# A minibinder against osmotically inducible protein C

The starting design is an 84-residue minibinder that lays one strand alongside a strand of its target, osmotically inducible protein C from Spirochaetia. Its loops and helices gather around the end of a neighboring target helix.

Target sequence: MKMVSTNDRSHALEMDTYEKSGGEDSAQTPKEAVLSGLAGCTAMDIVGILRKMRIDVDSMRIEVEADQTDEHPKVFKTIKMKYIFSKGADPEKVERAVKLSQERYCGVSAMIKKSAELTYEIIYE

Starting binder sequence: NKLRVRVEPDNMGLSPVMQAILRILPILAAMDLSEEEAERIVEVLAKIFARDMDEHGFPFDEEEFEDLKRDMMERLRRARRALQ

Predicted structure:
């Protein structure tokens, strides 16, 4: 059940579903794509904010875990985000960048917060 | 019942322009420049830095730009002290 989304600039995004649900498991599901868009939006904010602060960070990743309701329509109940930075990142500057993204710049986060409980934590490893 | 995804930027680093500007600061520290001359050059470098960021969607406001200039001057002064 592979789907291809194309924008006006001819970029494609693929979606599919599990084999158990009649798909081929060839791409992320639509709900996974929503979570990936959330993480991507805030990640892009943070990259720009940290560069603007002249903060050189070796690496970052964002891990997102979401729970859904048991009944249809299965909506997100909780979404937990982990912002994981390499050791050596300045915690004060990193915390400021994440806060600015979540509270001011990330429109995807703002939309999702209206219907699900979104929390985050910052981890250094 | 749980969904998990992971996102990682392909590059967290400063742009080549930004890196070059920051590398110029120790060179300025080694030059025979007055404080006022150094401040004028730093302002030009800060404008180039801010323009590069603006082209990538992150414009500086007035307060952020003044902070950038202060930070660059502090880096220059720190480099001058390291030469003593």
């Amino acid at each position: 059940m592979k789907m291809v989304s194309t924008n006006d600039r001819s970029h494609a995004l693929e979606m599919d579903t599990y084999e158990k649900s009649g798909g081929e498991d060839s791409a992320q599901t639509p709900k996974e794509a929503v979570l990936s868009g959330l993480a991507g939006c805030t990640a892009m904010d943070i990259v720009g904010i940290l560069r603007k602060m002249r903060i050189d960070v070796d690496s970052m990743r964002i891990e997102v875990e979401a729970d859904q309701t048991d009944e249809h329509p299965k909506v997100f109940k909780t979404i937990k985000m982990k912002y994981i930075f390499s050791k050596g990142a300045d915690p004060e500057k990193v915390e400021r960048a994440v806060k600015l993204s979540q509270e001011r710049y990330c429109g995807v986060s703002a939309m999702i917060k209206k219907s699900a409980e979104l929390t985050y934590e910052i981890i250094y490893e | 019942n749980k969904l998990r995804v992971r996102v990682e930027p392909d590059n967290m680093g400063l742009s080549p322009v930004m890196q070059a500007i920051l590398r110029i600061l120790p060179i300025l520290a080694a030059m025979d420049l007055s404080e006022e001359e150094a401040e004028r050059i730093v302002e030009v470098l800060a404008k180039i830095f801010a323009r590069d960021m603006d082209e990538h969607g992150f414009p500086f406001d007035e307060e952020e730009f003044e902070d950038l200039k202060r930070d660059m001057m502090e880096r220059l002064r720190r480099a001058r002290r390291a030469l003593q």

Binder Leu3, Val5 and Val7 form backbone hydrogen bonds with target Ala66, Val64 and Ile62, respectively. Binder Pro9 and Met12 cover target Val47 and Met60, while the binder's second and third helices meet a basic patch formed by target Arg51, Lys52 and Arg54.

All structures and outcomes here come from computation, not measurement. Each round is made from, and compared with, the reference: the best design so far.

## The paired strand and the basic patch

Round 1 makes M53E in the binder's second helix, where methionine rests against target Arg51 and Lys52. The predicted effect is negative. Glutamate keeps only the Lys52 contact and forms no salt bridge, which suggests that covering the hydrocarbon stems of these side chains matters more here than offering an opposite charge.

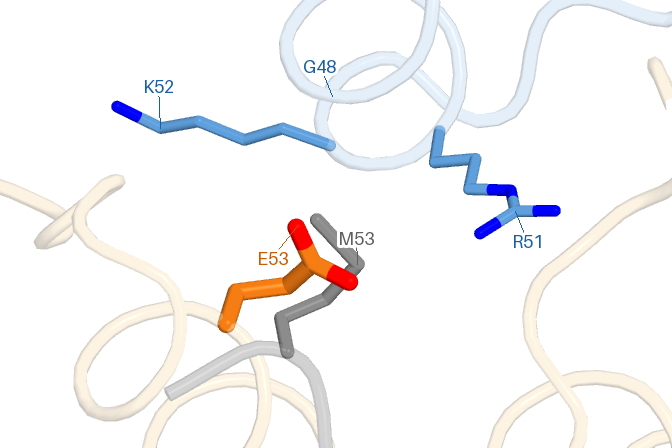
M53E beside target Gly48, Arg51 and Lys52, with the old side chain gray, the new one orange and target residues blue. Only one of the repeated predictions is pictured each time, with dashes for its possible hydrogen bonds; the discussion ignores those that don't recur across predictions.

Round 2 tries R4F+M18Q. Binder Arg4 forms a salt bridge from the strand to target Glu65, while Met18, in the first helix, has no consistent partner. The computed effect is neutral. Phe4 lies against target Glu63 and Gln18 stays unengaged, so the Arg4 bridge seems dispensable.

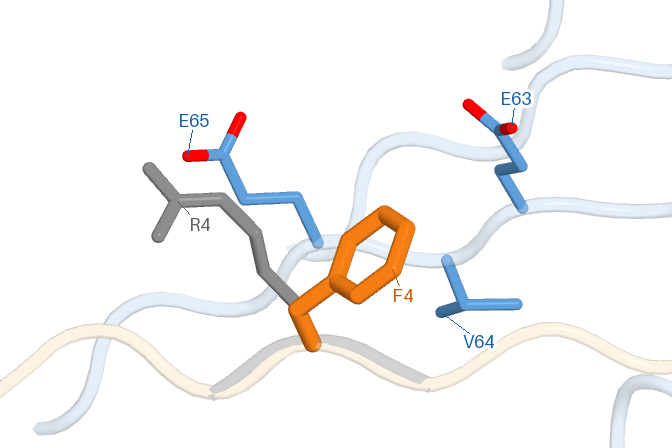
R4F beside target Glu63, Val64 and Glu65.

In round 3, K2G+F49R replaces a lysine that pairs with target Glu65 and Asp67, and a second-helix phenylalanine that touches target Arg54. The pair is computed to be unfavorable. Gly2 only grazes the target, and Arg49 forms a salt bridge with target Asp56. Either the lost lysine bridges or the added positive charge near Arg54 could be responsible.

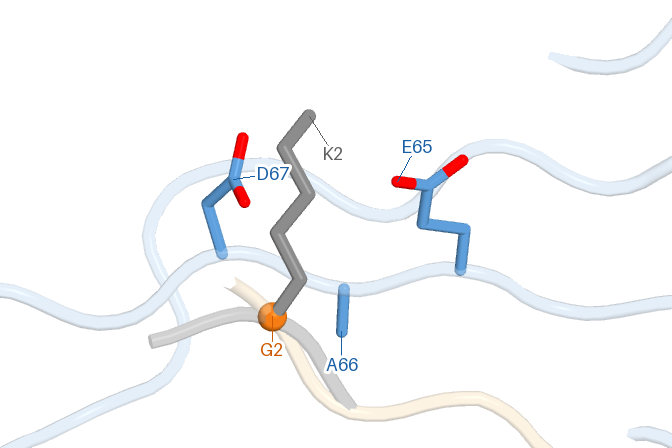
K2G beside target Glu65, Ala66 and Asp67.

Round 4 changes the arginine paired with target Glu65 on its own, with R4V. Predicted affinity is essentially unchanged. Valine still touches Glu65 and is well suited to strands, which may offset the missing charge.

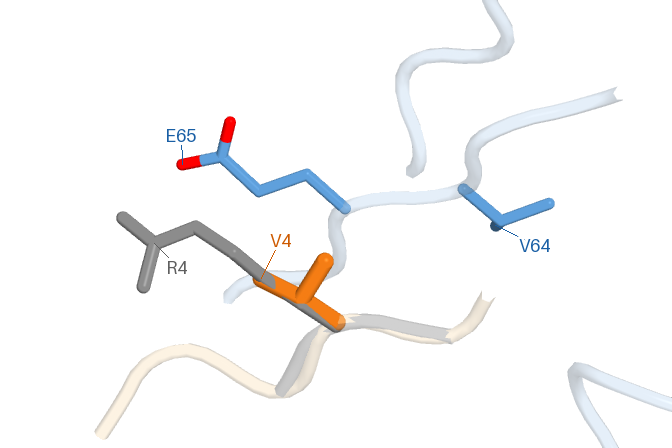
R4V beside target Val64 and Glu65.

Round 5 puts D67Q+L68W in the binder's third helix, where Asp67 pairs with target Arg54 and Leu68 leans on it. The result is a predicted loss. Trp68 still touches Arg54, but Gln67 disengages, binder Phe49 loses its contact, and binder Arg75 comes near that like charge. Lost charge pairing and crowding are both plausible causes.

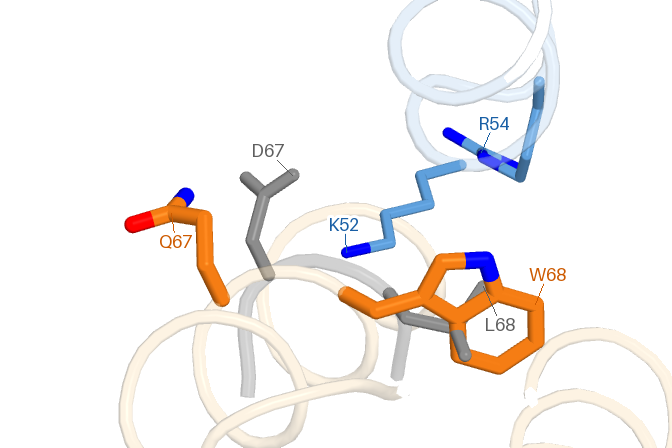
D67Q+L68W beside target Lys52 and Arg54.

Round 6, R4E+F49D, turns binder residues touching target Glu65 and Arg54 into acids. This is expected to reduce affinity. The binder repositions: Glu4 pairs with target Arg61 but lies near target Glu63, Leu3 bonds to the backbone of target Val64, and Asp49 has no lasting contact. The strand appears to slip out of register, though neither mutation can be singled out.

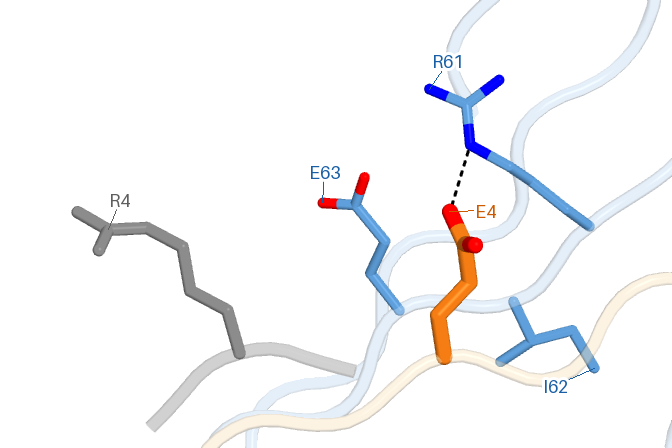
R4E near target Arg61, Ile62 and Glu63, with the old binder superposed on the new pose.

## The binder's loops and amino terminus

Round 7 makes M12F at a loop residue touching target Val47, Val57, Ser59 and Met60. No appreciable change is predicted. The ring keeps these partners and adds target Leu50, so this surface apparently accepts either large nonpolar side chain.

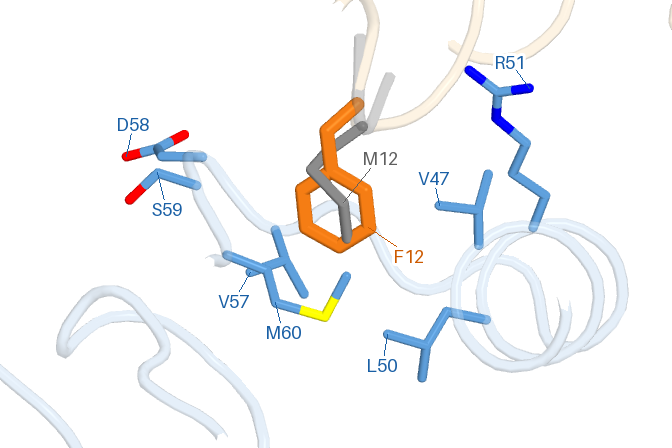
M12F among target Val47, Leu50, Val57, Ser59 and Met60.

In round 8, N1D alters the binder's first residue, which only brushes target Ala66 through Asp70. The predicted effect is negligible. Aspartate merely skims target Gln68, consistent with a loosely held terminus.

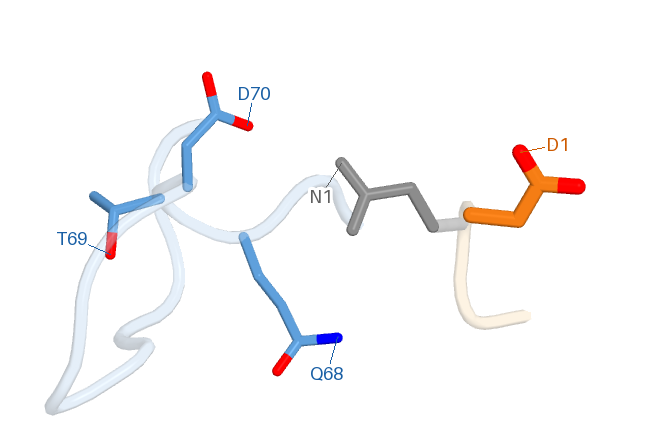
N1D beside target Gln68, Thr69 and Asp70.

Round 9, F60G, replaces a loop phenylalanine lying against target Lys52. It is computed to be unfavorable. Glycine hardly reaches the lysine, and binder Glu64 also loses its close packing there. The ring probably helps cover the lysine stem, and glycine may loosen the loop.

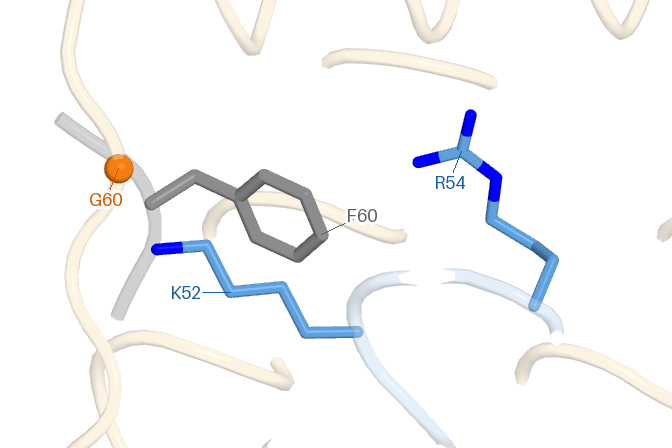
F60G beside target Lys52 and Arg54.

## Around target Lys52 and Arg54

Round 10 introduces F49H, with the starting design still the reference and its Phe49 against target Arg54. The outcome is a large predicted gain, and this design becomes the reference. Histidine preserves the Arg54 contact and adds a hydrogen bond to the backbone of target Lys52. Backbone carbonyls at the end of a helix often lack partners, so a ring that can also donate a hydrogen bond plausibly suits this site. Neither Arg49 nor Asp49 makes that bond.

Nearby contacts also rearrange, with binder Met18 reaching target Arg54 and binder Phe58 reaching target Ile49. The same changes accompany the predicted loss with M53E, so they are unlikely to explain the gain.

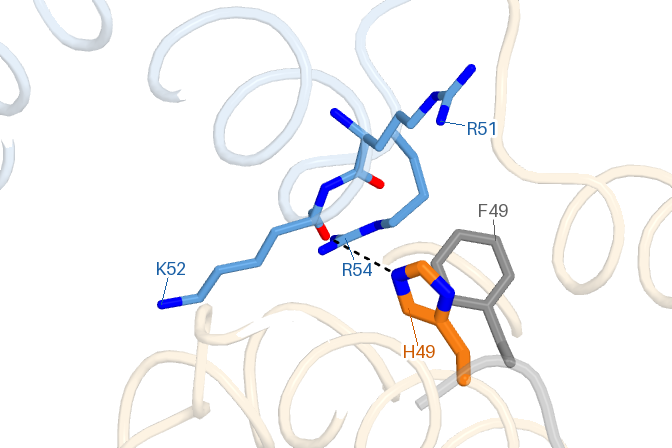
F49H beside target Arg51, Lys52 and Arg54.

Round 11 adds R4A+L68K to the His49 reference, changing residues that meet target Glu65 and Arg54, respectively. The predicted effect is strongly negative. The binder cannot be placed reliably, so no contacts explain the result. Since position 4 tolerates valine and phenylalanine, suspicion falls on a lysine beside Arg54, but that mutation is not tested alone.

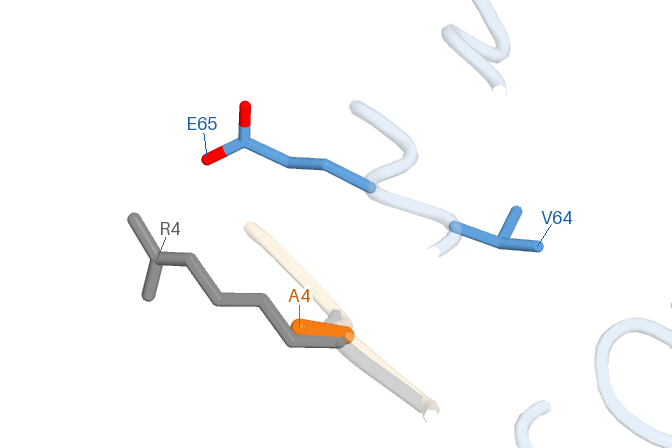
R4A with target Val64 and Glu65.

Round 12 exchanges the ring against target Lys52 for an amide, with F60Q. A predicted loss follows. Glutamine touches Lys52 and even forms a hydrogen bond with its backbone. Together with F60G, this suggests that position 60 needs nonpolar bulk, for which a new hydrogen bond does not compensate.

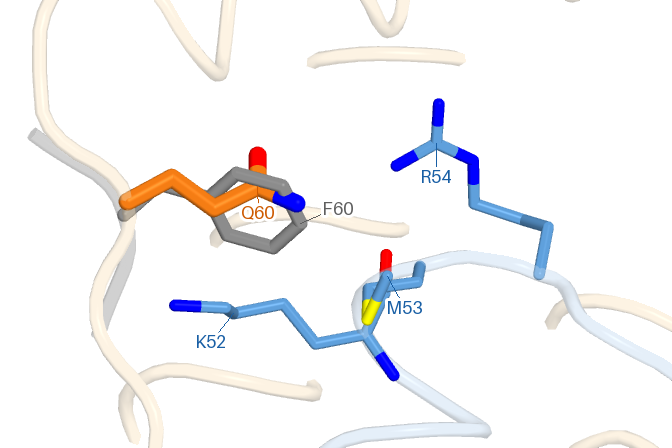
F60Q beside target Lys52, Met53 and Arg54.

## The strand edge and the approach to Arg54

Round 13 makes K2R at the binder lysine paired with target Glu65 and Asp67. Expected affinity stays about level. Arginine keeps both salt bridges, suggesting that either cation serves. New hydrogen bonds from binder Asn1 to target Gln68 and Asp70 bring no evident benefit.

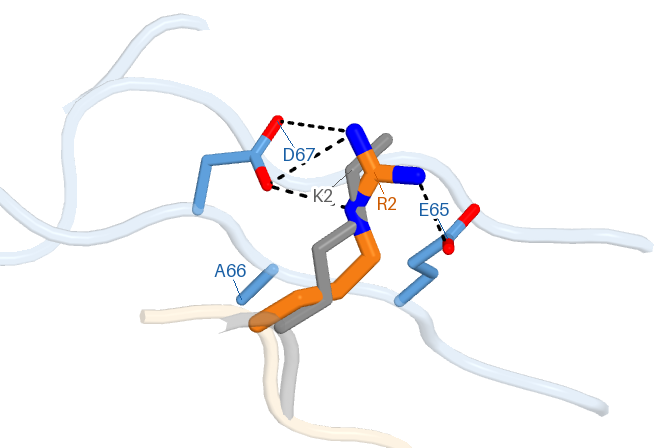
K2R beside target Glu65, Ala66 and Asp67.

Round 14 combines V5F+R75W. Binder Val5 nestles among target Glu32, Leu35 and Val64, while Arg75, in the third helix, scarcely reaches target Arg54. The pair is expected to reduce affinity sharply. The binder moves, carrying Phe5 to target Ala39, Gly40 and Ala43 and switching its backbone partner from Val64 to Ile62. Trp75 remains peripheral. A ring too large for the valine's site is the likelier cause, although the mutations are not separated.

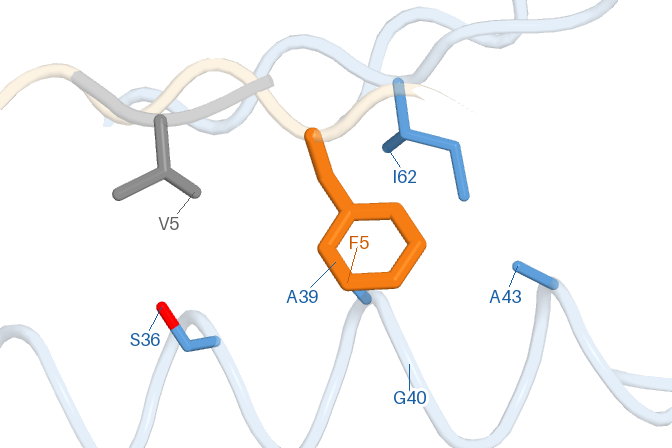
V5F near target Ala39, Gly40, Ala43 and Ile62, with the old binder superposed on the new pose.

Round 15, K2R+S34T, changes the lysine facing target Glu65 and Asp67 along with a loop serine that has no regular target contact. The predicted effect is neutral. Arg2 again holds both bridges and Thr34 finds no partner, as might be expected of conservative changes.

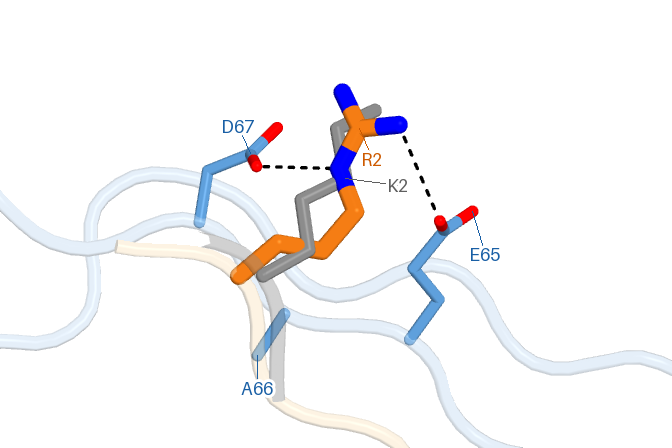
K2R with target Glu65, Ala66 and Asp67.

Round 16 makes L14F+M18F, at a loop residue and a first-helix residue that both touch target Arg54 in the reference. The pair is computed to be favorable and is carried forward. Both rings contact Arg54, Phe14 also reaches target Asp56, and binder Asp67 regains its salt bridge to Arg54. Aromatic faces suit arginine's flat, charged end, which may explain the gain, but each ring's share is unknown.

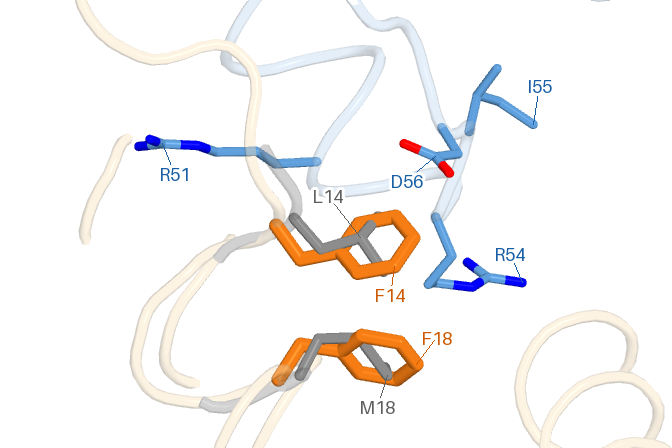
L14F+M18F beside target Arg51, Arg54, Ile55 and Asp56.

## The interface as a whole

The best design carries L14F+M18F+F49H. Its interface is confidently modelled, and it shows a large predicted gain over the start.

Final binder sequence: NKLRVRVEPDNMGFSPVFQAILRILPILAAMDLSEEEAERIVEVLAKIHARDMDEHGFPFDEEEFEDLKRDMMERLRRARRALQ

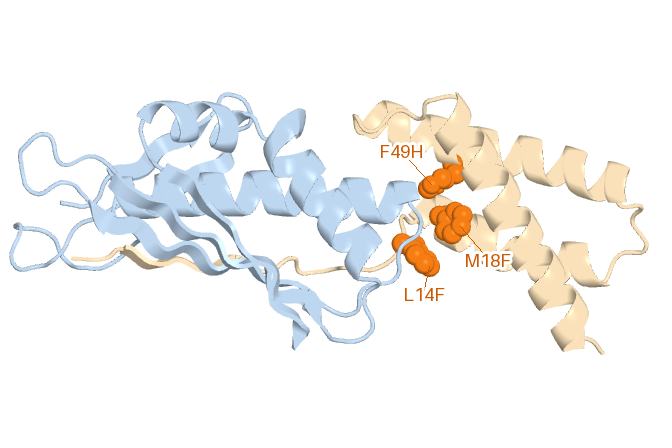
The final complex, with the target pale blue, the binder pale orange and side chains that differ from the start as orange spheres.

The predictions favor a binder that surrounds target Lys52 and Arg54 with rings and nonpolar side chains. The clearest preference is histidine at binder position 49, which touches Arg54 while bonding to the Lys52 backbone. Phenylalanines at 14 and 18 are favored as a pair. Binder Met53 and Phe60 are best kept, as, less certainly, are Asp67 and Leu68.

Along the binder strand, the predictions favor the original backbone register, with a compact side chain at position 5 and probably a cation at 2. Positions 1, 4 and 12 allow some variation. The changes to avoid are stripping nonpolar cover from target Lys52 and, judging from paired mutations, adding bulk at binder position 5 or charge at 49 or 68.